# Shaping a minibinder for UPF0102 protein CA267_004490

The target, UPF0102 protein CA267_004490 from Alteromonadaceae: MQTQISGQQAEKKAVEHLQQQGLKLVCQNYHTRVGEIDIVMRDGDTWVCVEVKYRHSHHHGYAAEFVTPSKMKKMVKAFEQFLLHKGLNPTHTPLRIDVVALDGHQLQWLKNIY

The starting design, a 66-residue minibinder: MEETITISVGNHEVHILPPRDASLEDIERIFEDALEIFRNFISEEAVERFAAEMRRALRELQEERQ

The site combines a strand edge with a neighbouring nonpolar patch. The binder's second strand pairs with that edge, its Glu13, His15 and Leu17 making backbone hydrogen bonds to target Lys111, Trp109 and Leu107. The binder's first helix lies across target Ala63, Gln106, Gln108 and Leu110, and the following loop sets Phe41 among target residues including Val67, Pro69, Met72 and Ile113.

Every structure and binding change here is a computed prediction, with no measurement behind it. Each mutant is made from the incumbent, the best design so far, and compared with it. Mutations always refer to the binder.

## The first helix and the loop beyond it

Problem: What is the verdict on D33E?

Solution: Neutral, by prediction, so the starting design stays. Binder Asp33 forms a salt bridge with target Arg55 and rests against target Ala63. Glutamate, one methylene longer, keeps the bridge and gives up the alanine contact. Either acid seems able to serve here.

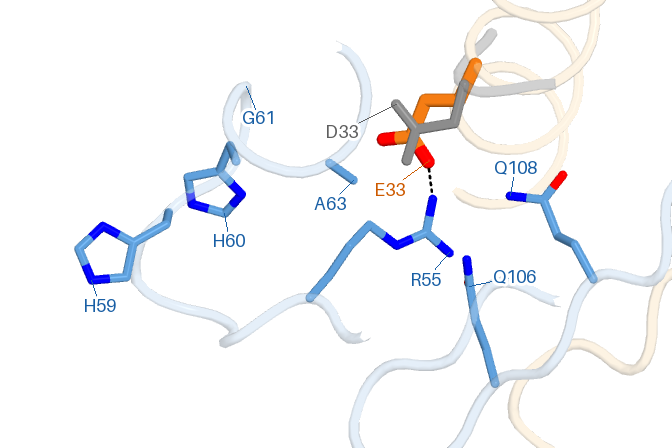
D33E near target Arg55 and Ala63, with the old side chain gray, the new one orange and target residues blue. Only one of the repeated predictions is pictured each time, with dashes for its possible hydrogen bonds; the text goes by what most predictions agree on, which may be fewer bonds.

Problem: Explain what V14I, D33E and I37N together do to binding.

Solution: They enhance predicted binding, and all three pass into the new incumbent. On the binder's strand, Val14 only grazes target Trp109, whereas the larger Ile14 packs against target Leu110. On the helix, Glu33 touches target Ala63 without the salt bridge, and Asn37 keeps target Leu110 while trading Ala63 and Val67 for Phe66. Binder Phe41 gains target Tyr114, and binder Ala34 loosens from target Leu110. Since D33E alone is neutral, the other mutations may matter more, but neither is tested separately.

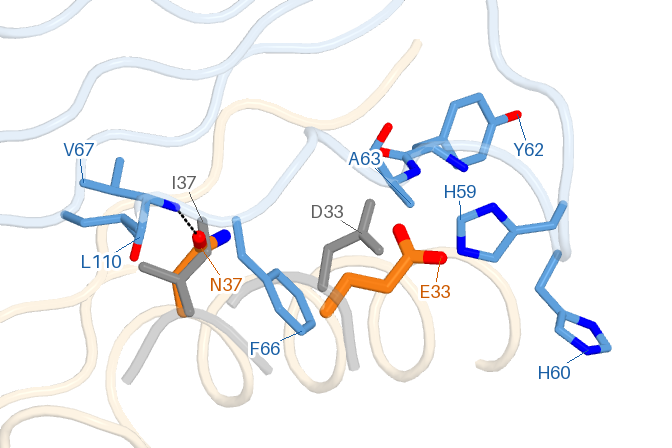
I37N and D33E with target Ala63, Phe66, Val67 and Leu110.

Problem: Do E33D, A34Y and F38Y render the binder less effective?

Solution: Yes, far less effective in the prediction, and the incumbent stays. Beforehand, binder Glu33 meets target Ala63, binder Ala34 brushes target Gln108 and Leu110, and binder Phe38 lies against target Leu110, Asn112 and Ile113. The mutant cannot be placed reliably on the target, so there are no new contacts to read. Crowding by the tyrosines is plausible, but remains a guess.

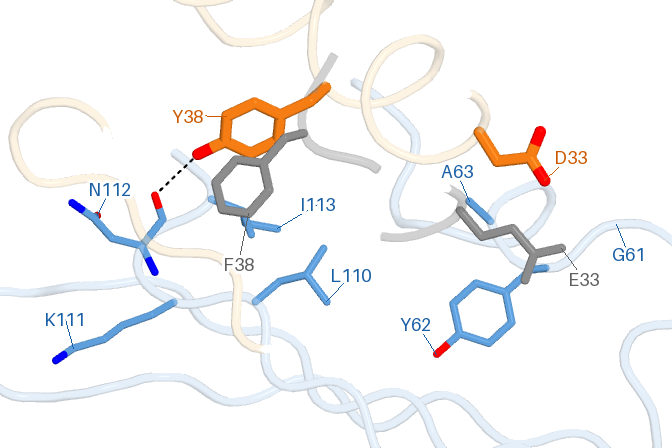
F38Y and E33D with target Ala63, Leu110, Asn112 and Ile113.

Problem: F41M: keep or toss?

Solution: Toss; modelled binding worsens. The ring of binder Phe41 touches target Val67, Pro69, Met72, Ile113 and Tyr114. Methionine retains Val67 and Ile113 but otherwise turns to target Phe66, Val99 and Leu110. Binder Ile30, Asn37 and Phe38 all lose some packing, although His15 gains some, and binder Glu33 hydrogen-bonds to target Gln106 while nearing the like charge of target Asp103. The broad, rigid ring probably holds a seating that flexible methionine cannot.

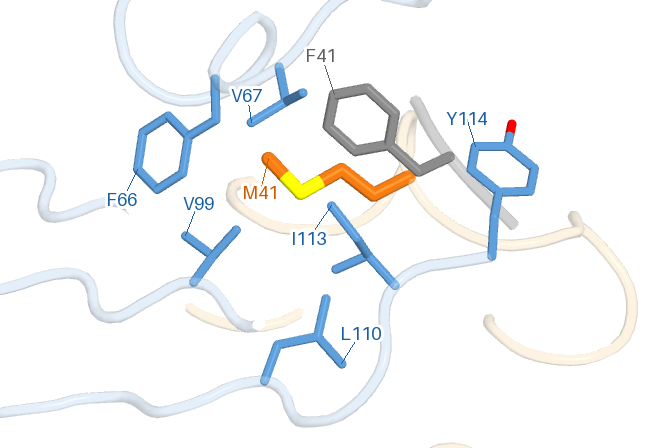
F41M, with the old binder laid onto the new pose, near target Phe66, Val67, Val99 and Ile113.

Problem: What is the verdict on E36D?

Solution: Neutral, as computed, and the incumbent stands. Binder Glu36 leans on target Phe66, while the shorter aspartate finds no lasting partner. Binder Glu33 meanwhile gains packing and a hydrogen bond at target Tyr62. Either that compensates, or the lost contact is worth little.

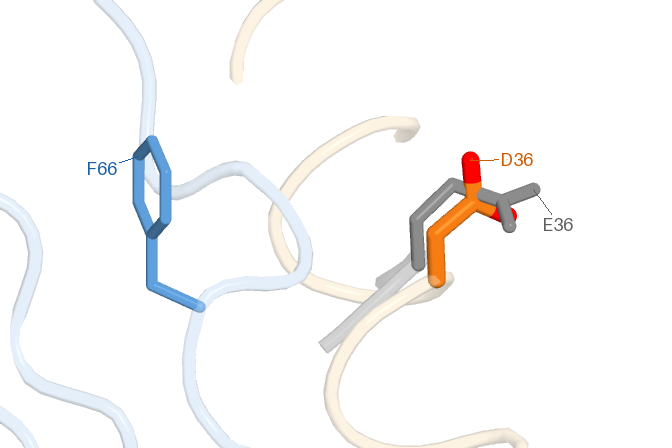
E36D beside target Phe66.

## Along the helix, from the target's glutamines to its nonpolar patch

Problem: Explain what I30M does to binding.

Solution: It enhances predicted binding and joins the incumbent. Like the isoleucine before it, binder Met30 lies against target Gln106 and Gln108, but its backbone now also hydrogen-bonds to Gln108. Binder Ile16 gains packing on that same glutamine, and binder Ala34 regains target Leu110. An unbranched, pliable side chain may let the helix settle more snugly.

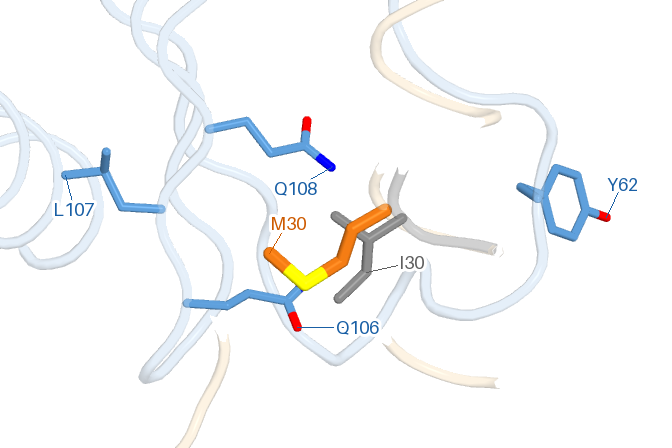
I30M with target Gln106, Leu107 and Gln108.

Problem: Does M30N render the binder less effective?

Solution: Yes, it is predicted to bind far less well, so Met30 stays. Binder Asn30 keeps the backbone bond to target Gln108 and even adds a hydrogen bond to target Gln106, but no longer packs against Gln108. Binder Ala34 also loses target Leu110, and binder Asn40 loses target Pro69. Nonpolar coverage of the glutamines appears to be worth more than a polar bond that water could supply.

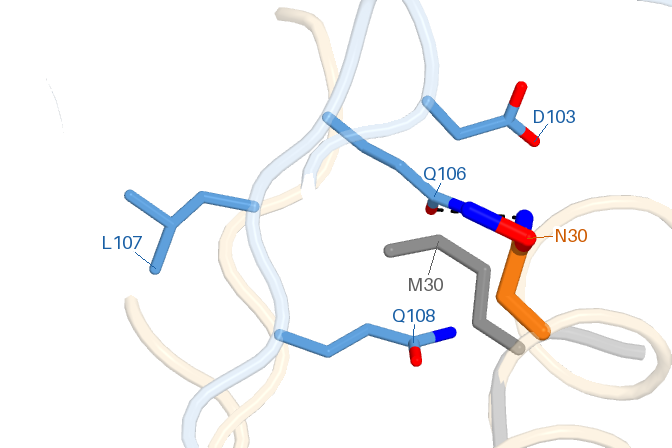
M30N with target Asp103, Gln106 and Gln108.

Problem: L17K, F38L and F41L: keep or toss?

Solution: Toss; computed binding worsens sharply. Binder Lys17 preserves the backbone pairing with target Leu107 but loses the packing there. Binder Leu38 has no stable contact, and Leu41 retains only target Val67 from the ring's broad footprint. Packing at binder Met30 and Ala34 suffers too. Removing both rings probably leaves the nonpolar patch poorly covered, though the lysine may share the blame.

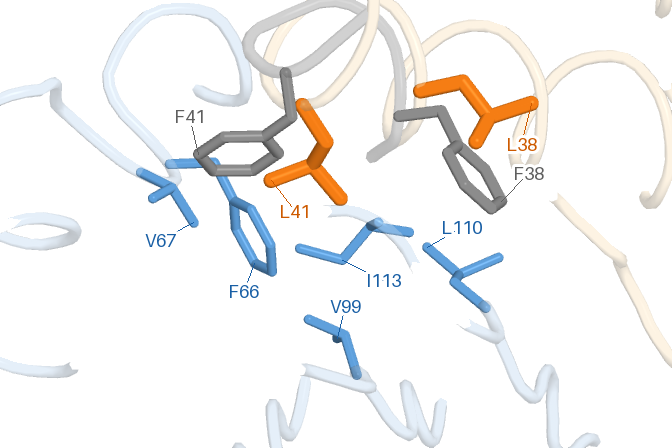
F41L and F38L, with the old binder laid onto the new pose, near target Val67, Leu110 and Ile113.

Problem: What is the verdict on E36D, now that the binder carries Met30?

Solution: Neutral again in the prediction, and it is not adopted. Shortening the side chain once more removes the contact with target Phe66, and binder Met30 also stops packing against target Gln108. The contacts do not explain why these losses cost so little, which cautions against treating that packing alone as decisive.

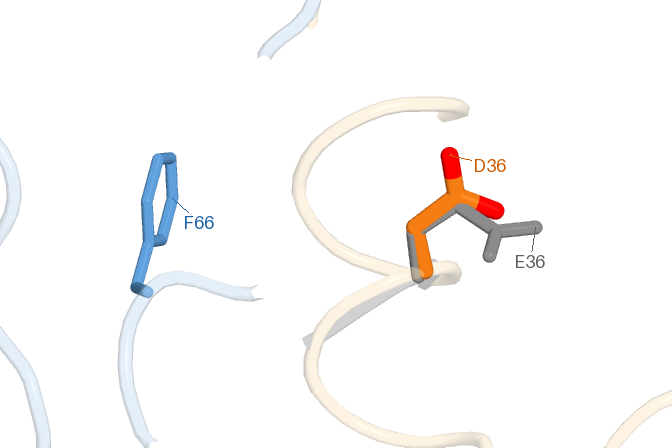
E36D next to target Phe66.

Problem: Explain what A34S does to binding.

Solution: It enhances modelled binding, and this mutant becomes the incumbent. Binder Ser34 keeps alanine's contact with target Leu110 and adds a hydrogen bond to target Gln108. Serine likely suits this border between polar and nonpolar surface because it offers a hydroxyl with very little extra bulk.

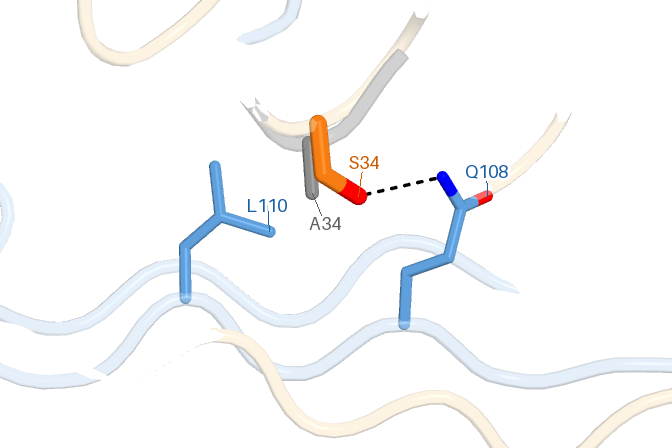
A34S with target Gln108 and Leu110.

## The paired strand and the helix beside it

Problem: Does H15Y render the binder less effective?

Solution: Yes, weaker binding is expected, and the histidine stays. Binder His15 pairs with the backbone of target Trp109 and packs against that residue. Tyrosine does both and also reaches target His17, Gln21 and Leu107, while binder Asn37 loses its hydrogen bond to the backbone of target Ala64. That distant loss may contribute, but the local contacts do not explain the decline.

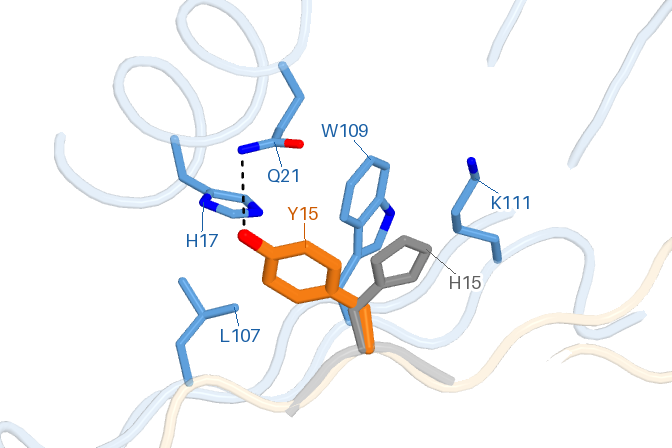
H15Y with target His17, Gln21, Leu107 and Trp109.

Problem: N11L, M30S and S34L: keep or toss?

Solution: Toss; predicted binding is far worse. In the loop before the strand, binder Leu11 keeps the backbone bond to target Asn112. Binder Ser30 replaces all of methionine's contacts with a hydrogen bond to target Gln106. Binder Leu34 presses on target Phe66, Gln108 and Leu110 but cannot make serine's hydrogen bond, and binder Glu33 and Asn37 lose bonds as well. The helix mutations are the likelier culprits, though neither is isolated.

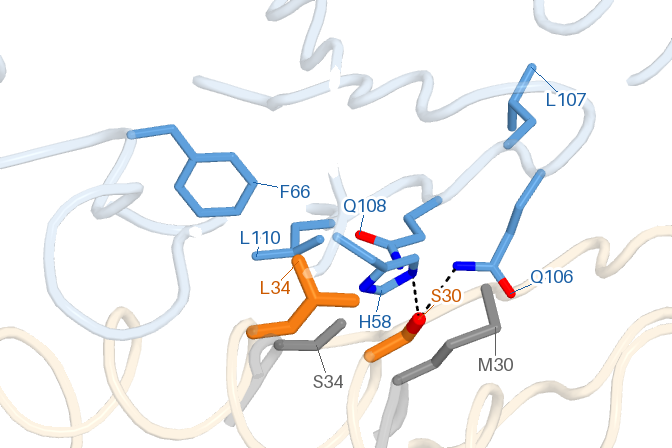
M30S and S34L with target Phe66, Gln106, Gln108 and Leu110.

Problem: What is the verdict on N11K?

Solution: Neutral, as modelled, so the incumbent is unchanged. Binder Asn11 bonds through its backbone to target Asn112, whereas lysine simply rests against that residue. This loop position seems not to depend on asparagine's side chain.

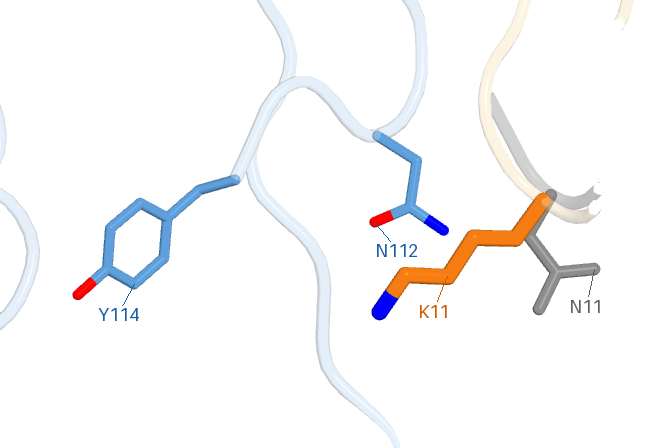
N11K with target Asn112 and Tyr114.

Problem: Explain what L17V does to binding.

Solution: It leaves predicted binding about the same, and the leucine stays. Both binder residues pair with the backbone of target Leu107 and pack against it. Valine is nonpolar and comfortable in strands, so it presumably does the same job.

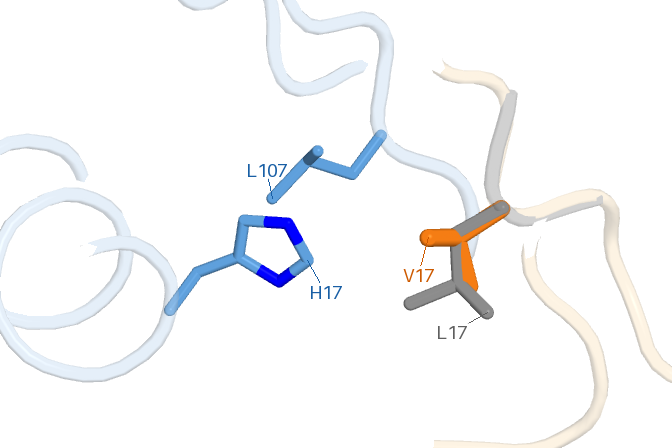
L17V with target His17 and Leu107.

Problem: Do H12L, N37F and F41I render the binder less effective?

Solution: Yes, computed binding falls steeply, and none is kept. Binder Leu12 exchanges histidine's bond to the backbone of target Asn112 for contact with target Ile113. Binder Phe37 gives up asparagine's bonds to the backbone of target Ala64 and Phe66, lying instead against target Phe66, Val67, Val99 and Leu110. Binder Ile41 only skims the patch that phenylalanine covers. The new nonpolar contacts apparently cannot repay these losses, though each mutation's share is unknown.

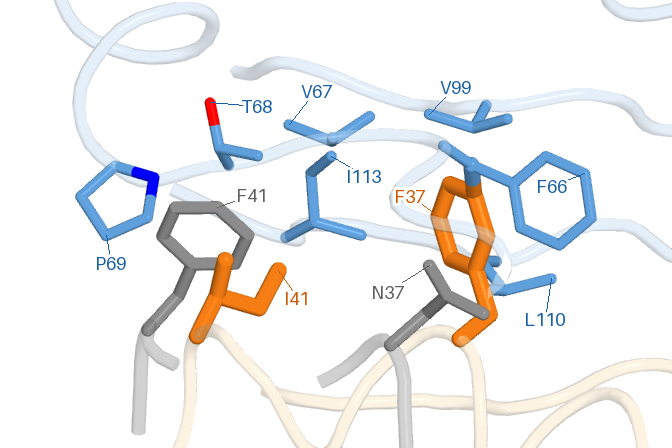
N37F and F41I with target Phe66, Val67, Pro69, Leu110 and Ile113.

Problem: F38L: keep or toss?

Solution: Toss; predicted binding worsens. Binder Phe38 spans target Leu110, Asn112 and Ile113, while leucine reaches only Ile113. Binder Ile14 picks up target Leu110, but binder Ser34 loses it, and binder Phe41 loses target Tyr114. Being nonpolar seems insufficient here without the ring's breadth.

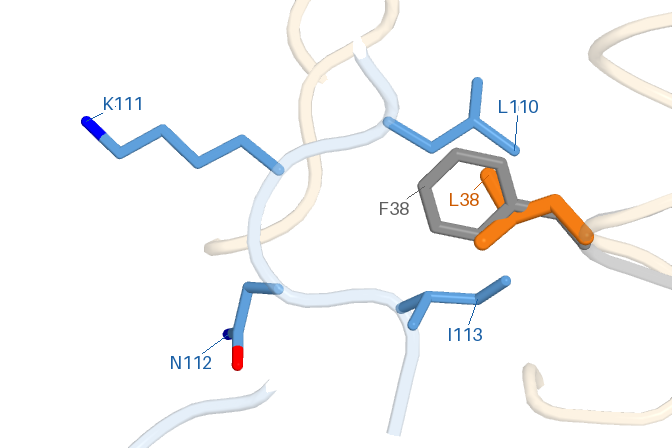
F38L with target Leu110, Asn112 and Ile113.

## The whole interface

The best design carries V14I, I30M, D33E, A34S and I37N. It is predicted to bind far better than the start, and its interface is modelled with confidence.

Its sequence: MEETITISVGNHEIHILPPRDASLEDIERMFEESLENFRNFISEEAVERFAAEMRRALRELQEERQ

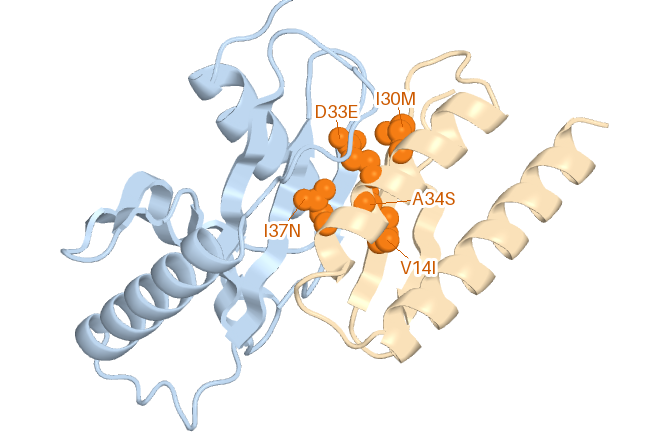
The final complex, with the target pale blue, the binder pale orange and the side chains that differ from the start as orange spheres.

What does this target want from a binder? The predictions favor a strand paired with target Leu107, Trp109 and Lys111, with histidine rather than tyrosine at binder position 15 and a nonpolar residue such as leucine or valine at 17. They also favor phenylalanine at binder positions 38 and 41, covering target Leu110, Ile113, Pro69, Met72 and Tyr114.

Along the binder's helix, they favor a long nonpolar side chain at 30, over the target's glutamines, and a small hydroxyl-bearing one at 34. Binder Asn37, which bonds to the backbone of target Ala64 and Phe66, fits well, although it and Ile14 are supported only as part of a group. Binder positions 11, 33 and 36 tolerate the single polar swaps tried.

The predictions argue against replacing either phenylalanine with an aliphatic residue, against short polar residues at 30 and, less certainly, against bulk at 34. Extra contacts alone do not ensure better predicted binding, so check what each mutation costs elsewhere in the interface.